Scientist: The target is large ribosomal subunit protein uL29 from Nitrososphaerota.

Target sequence: MARNKIKTLRQFDDDDLKDKLTDLKVDLAKLRSEALKGTLKKDAGVIRWKRRDIARILTIMNERVRGKKTQ

Starting minibinder: SPYLSEAEQSRIDDLLEDYVDRSMDVLDEADETGDIARGRRLIEAIVRDFARVSGRPELAEALRAVVFEVLDDLQ

Computed backbone of the complex, before any changes:
Amino acid sequence: MARNKIKTLRQFDDDDLKDKLTDLKVDLAKLRSEALKGTLKKDAGVIRWKRRDIARILTIMNERVRGKKTQ
Amino acid sequence: SPYLSEAEQSRIDDLLEDYVDRSMDVLDEADETGDIARGRRLIEAIVRDFARVSGRPELAEALRAVVFEVLDDLQ
């Protein structure tokens, strides 16, 4: 089950999405560091889940740039 | 058009949700097996199919850019 659906994410403006993206990237960096050290005690599925949310957010933000809203 | 029906917008979002998941499944497998070339070919096919079924080429290009950036980070 997706943690953040595309429909929900579309309701946020770019500033909110940037904040979510930053938090997810920080979390993911910590989890990857723990996995590389062999100290990750949580299921690696959280890494998988966070990568998908990052991909969803980036895709919406990229679509907005390509849609030429500022023109 | 700025007046796309709520149903059509919902269909596009459901499709995008599905195709992000499909793309990331391919990336998970490429990461596990190390077969980046196969991963790239599968992603190209997924993005092409998404463009066709969604009718949204700019959205398909957005998906492509994001997924390939993630794939490049595996190397």

Colleague: Every structure and outcome here is a model's prediction, with nothing measured in an assay.

Scientist: What does Met24→Val do in the binder's first helix?

Colleague: The mutant ranks far lower than the start, which remains the baseline. Methionine lies against the target's Arg51, Arg52 and Ala55, whereas valine reaches only the arginines. Salt bridges also shift elsewhere, but the likely problem is that valine is too short to fill this spot.

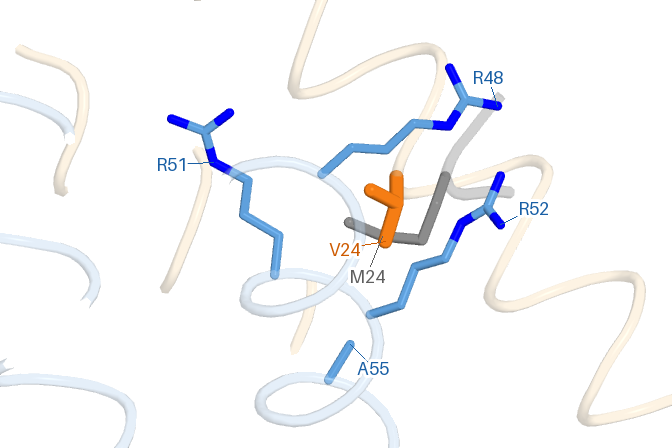
Met24→Val, with the old side chain gray, the new one orange, and target Arg48, Arg51, Arg52 and Ala55 blue. Each close-up shows one of several predicted models, with close polar atoms joined by dashes; some don't hold up in repeat predictions, and the text doesn't count them.

Scientist: And Asp25→Leu, next door?

Colleague: It scores about level with the baseline, so aspartate stays. Salt bridges to the target's Arg48 and Arg52 give way to a faint contact with Arg52, which suggests that this particular charge is dispensable.

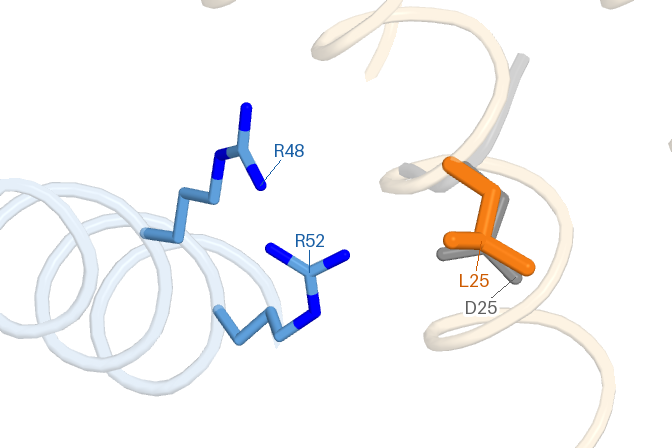
Asp25→Leu beside target Arg48 and Arg52.

Scientist: What about Glu61→Gln, in the binder's third helix?

Colleague: The ranking hardly moves, and the mutation is not kept. Glutamate rests against the target's Arg66, while neutral glutamine only grazes it. That contact appears to contribute little.

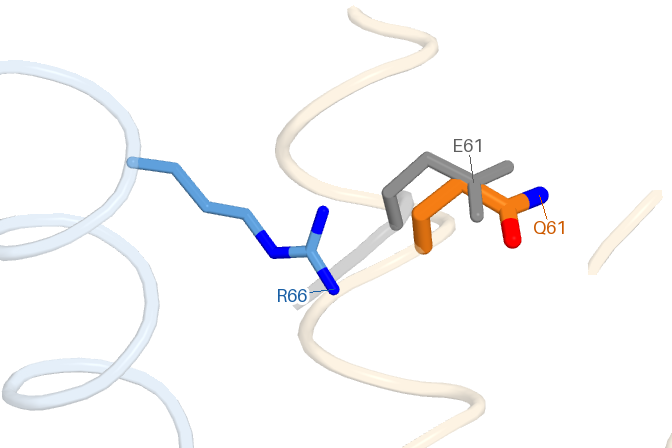
Glu61→Gln beside target Arg66.

Scientist: Back in the first helix, how does Leu27→Phe fare?

Colleague: By the model, it is about as likely to bind, so the baseline stands. Leucine only brushes the target's Arg51. The aromatic ring makes fuller contact with that arginine, but to no evident benefit.

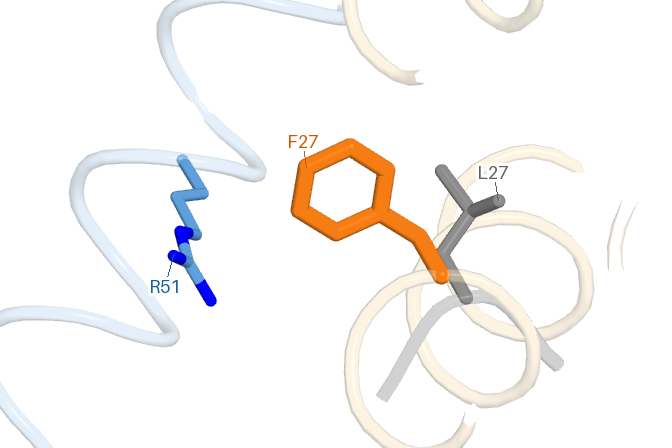
Leu27→Phe beside target Arg51.

Scientist: What happens with Met24→Trp?

Colleague: It comes out far behind in the prediction and is dropped. Like methionine, tryptophan meets the target's Arg51, Arg52 and Ala55. The binder's Asp21 gains a salt bridge to target Arg52, but binder Val66 loses touch with target Ala55. Perhaps the bulky, rigid ring keeps the helices from seating closely.

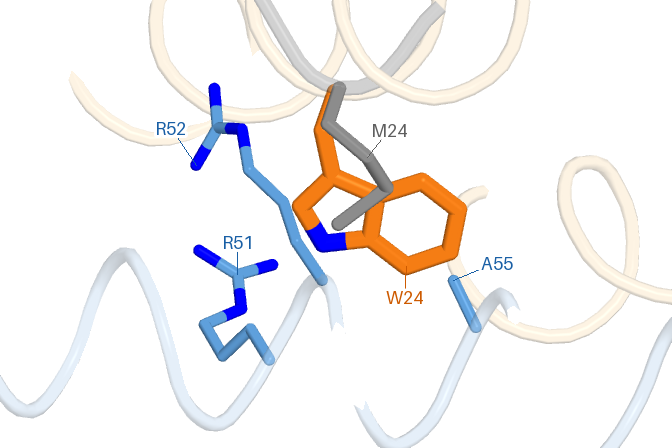
Met24→Trp with target Arg51, Arg52 and Ala55.

Scientist: And Val66→Leu, in the third helix?

Colleague: That scores far below the baseline, so valine stays. Valine nestles against the target's Ala55, Leu58 and Thr59. With leucine, the model cannot place the binder reliably, so there are no new contacts to interpret. Crowding by the longer side chain is only a guess.

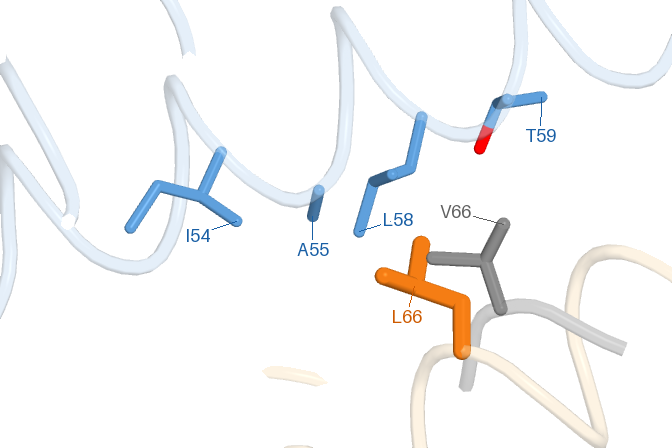
Val66→Leu with target Ile54, Ala55, Leu58 and Thr59.

Scientist: What does Leu27→Val give?

Colleague: This mutant ranks far higher and becomes the baseline. Valine settles against the target's Arg51, which leucine only skimmed, and salt bridges form from binder Asp21 to target Arg52 and from binder Asp31 to target Arg32. Yet phenylalanine also reaches Arg51, and the same bridges appear with Met24→Val, so neither feature alone explains the gain. The compact side chain may let the whole helix sit better.

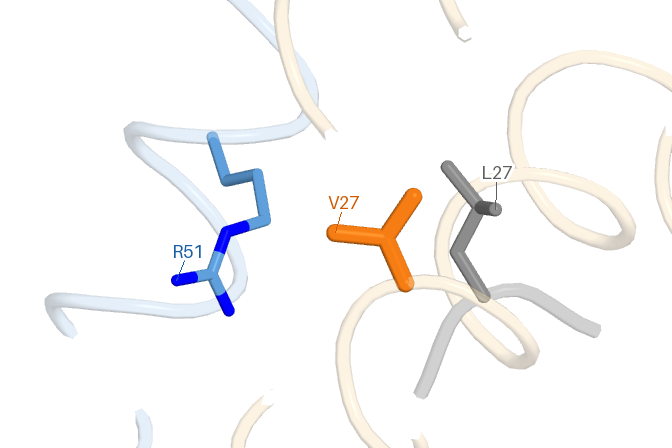
Leu27→Val beside target Arg51.

Scientist: How about Leu16→Phe, earlier in that helix?

Colleague: It comes out roughly even and is not carried forward. Leucine touches the target's Ile6 and Thr59, while phenylalanine keeps only Thr59. The binder's Ser10 and Asp13 also lose contacts with target Lys7, but others form, including a salt bridge from binder Asp73 to target Lys25. The gains and losses may cancel.

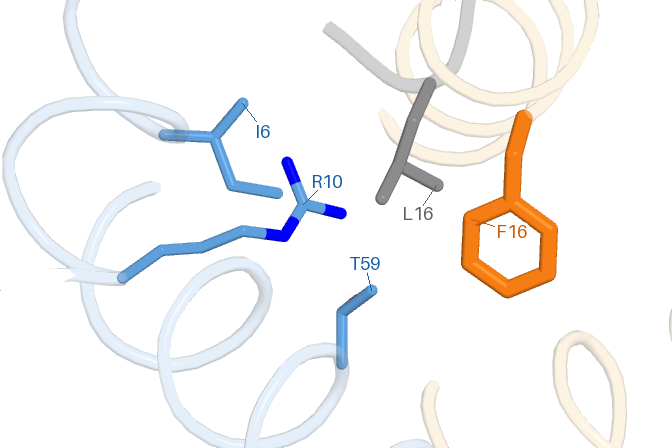
Leu16→Phe with target Ile6, Arg10 and Thr59.

Scientist: And Val20→Ala, one turn along?

Colleague: The model makes it far less likely to bind, so valine is retained. Valine has only glancing contact with the target's Arg52, Ala55 and Arg56, and alanine has none that persists. A salt bridge between binder Arg56 and target Glu63 also disappears. Valine may fill space that supports the interface more than its light contacts suggest.

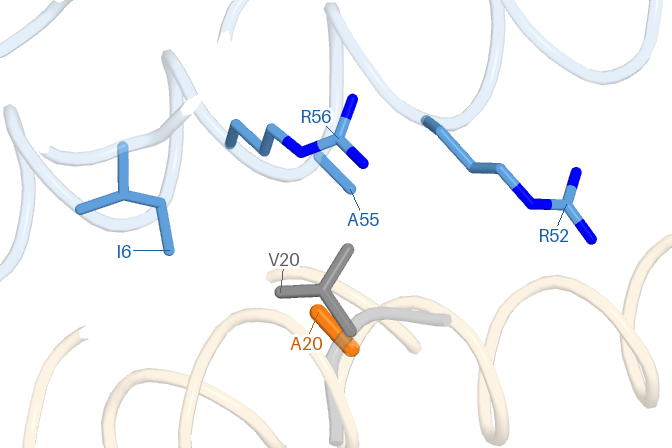
Val20→Ala with target Ile6, Arg52, Ala55 and Arg56.

Scientist: What is the result of Met24→Glu?

Colleague: It is far inferior by the score and is set aside. Glutamate forms a salt bridge with the target's Arg51 and still leans on Arg52, but gives up methionine's contact with Ala55. Binder Asp31 loses its bridges to target Arg32 and Arg51, as does binder Glu69 to target Lys25. Despite the surrounding arginines, this spot seems to prefer a nonpolar group, perhaps because burying a charge is costly.

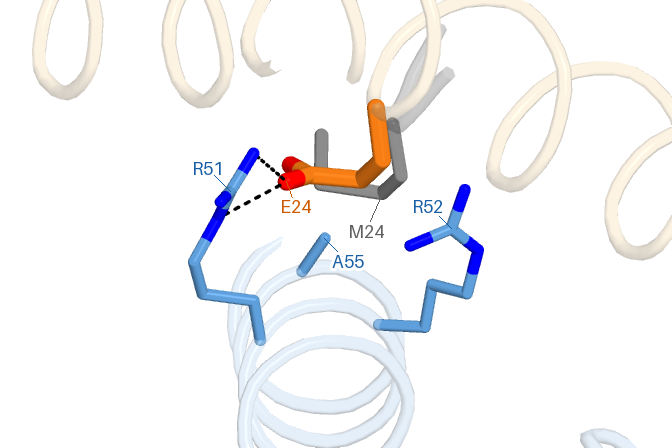
Met24→Glu with target Arg51, Arg52 and Ala55.

Scientist: Where does Val66→Ala land?

Colleague: It scores above the baseline and is carried forward alongside Val27. Alanine keeps the contacts with the target's Leu58 and Thr59 but loses Ala55. The binder's Ala62 gains a backbone hydrogen bond to target Asn62 and contact with target Glu63, while binder Val20 now rests on target Arg56. A smaller side chain plausibly lets the helices draw closer.

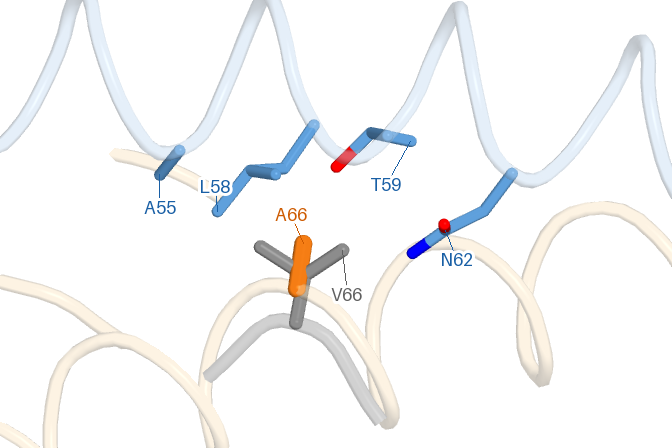
Val66→Ala with target Ala55, Leu58, Thr59 and Asn62.

Scientist: And Ala66→His, at the same position?

Colleague: That ranks far lower, so alanine stays. Histidine touches the target's Ala55 and Leu58 but leaves Thr59. Binder Ala62 loses its newly gained contacts, and binder Glu69 its salt bridge to target Lys25. The ring probably props the helices apart, which would fit the leucine result.

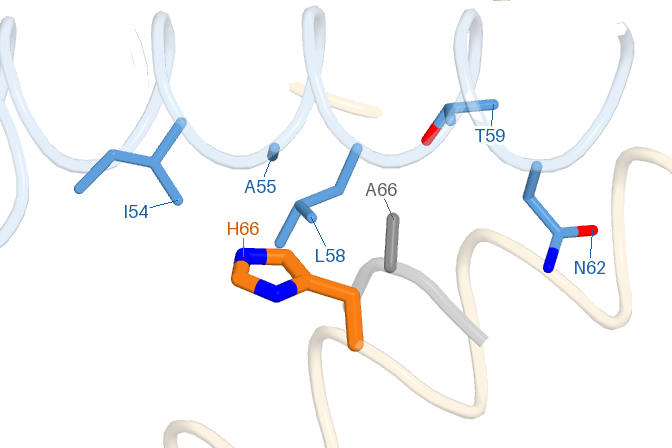
Ala66→His with target Ile54, Ala55, Leu58, Thr59 and Asn62.

Scientist: What about Leu63→His, also in the third helix?

Colleague: The prediction is essentially a tie, and leucine remains. A slight touch on the target's Thr59 becomes a hydrogen bond, while binder Asp21 loses its salt bridge to target Arg56. One change may offset the other.

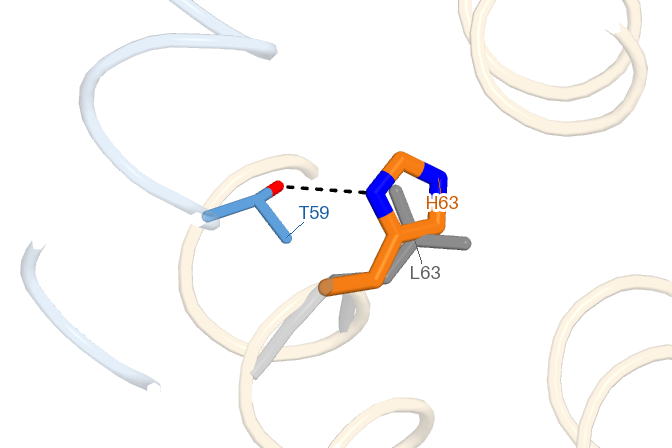
Leu63→His beside target Thr59.

Scientist: How does Glu58→Ala do, near the start of that helix?

Colleague: It ranks about the same and is not adopted. Both side chains merely skim the target's Arg66, so there seems to be little to lose.

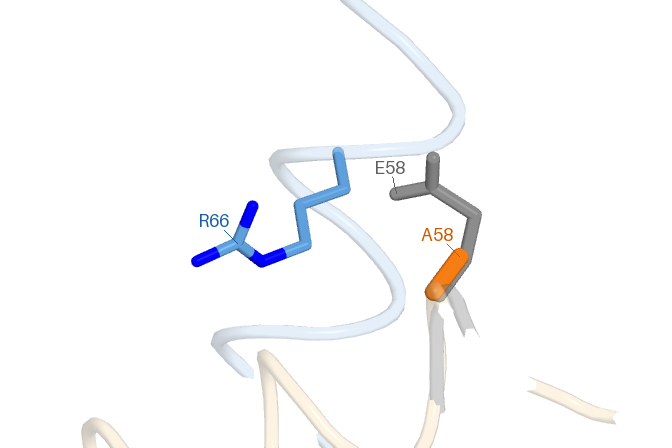
Glu58→Ala beside target Arg66.

Scientist: And Glu69→Gln, farther along?

Colleague: By the score it is neither superior nor inferior, leaving the baseline unchanged. Glutamine preserves the contact with the target's Leu58 but loses the salt bridge to Lys25. That bridge looks optional, as exposed ion pairs often are.

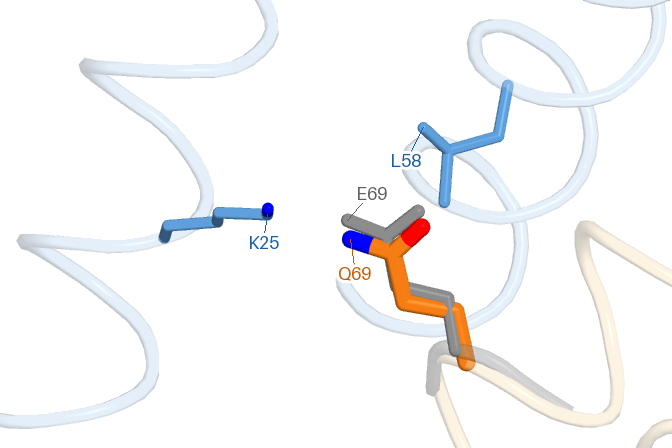
Glu69→Gln with target Lys25 and Leu58.

Scientist: What does Met24→Leu do?

Colleague: It scores on a par with the baseline, and methionine is kept. Leucine covers the same target residues, Arg51, Arg52 and Ala55, so a nonpolar side chain of similar size apparently does the same job.

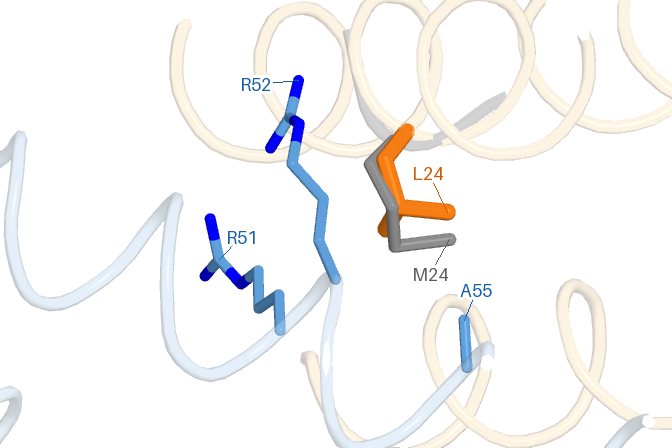
Met24→Leu with target Arg51, Arg52 and Ala55.

Scientist: Which design is best overall?

Colleague: The one carrying Leu27→Val and Val66→Ala. It comes out far ahead of the start, and its interface is predicted with confidence.

Final sequence: SPYLSEAEQSRIDDLLEDYVDRSMDVVDEADETGDIARGRRLIEAIVRDFARVSGRPELAEALRAAVFEVLDDLQ

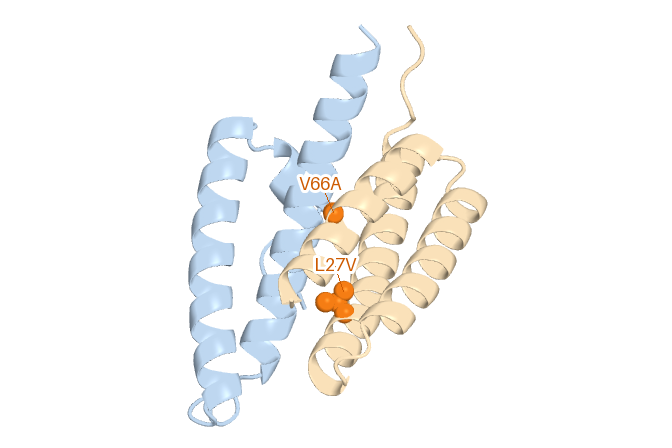
The final complex, with the target pale blue, the binder pale orange, and the side chains from Leu27→Val and Val66→Ala as orange spheres.

Scientist: So what does this target want from a binder?

Colleague: The predictions favor a snug nonpolar center bordered by acidic side chains. The center faces the target helix running from Arg51 to Thr59. There, binder position 24 does best with methionine or leucine, position 20 with valine over alanine, and position 66 with alanine. At binder position 27, beside target Arg51, compact valine outranks both leucine and phenylalanine.

Around that center, the binder's Asp13 and Asp14 pair with target Arg10 and Lys7, and binder Glu17 and Asp21 with target Arg56. Binder Asp28, Asp31 and Glu32 meet the target's cluster of Arg32, Arg48, Arg51 and Arg52. None of those acids is mutated here, so their individual worth is unknown, while the binder's charges at 25, 58, 61 and 69 can each be removed with little predicted effect.

What the model disfavors is a poor fit in the binder's center: a short, very bulky or acidic residue at 24, trimming position 20 to alanine, or a side chain as large as leucine or histidine at 66.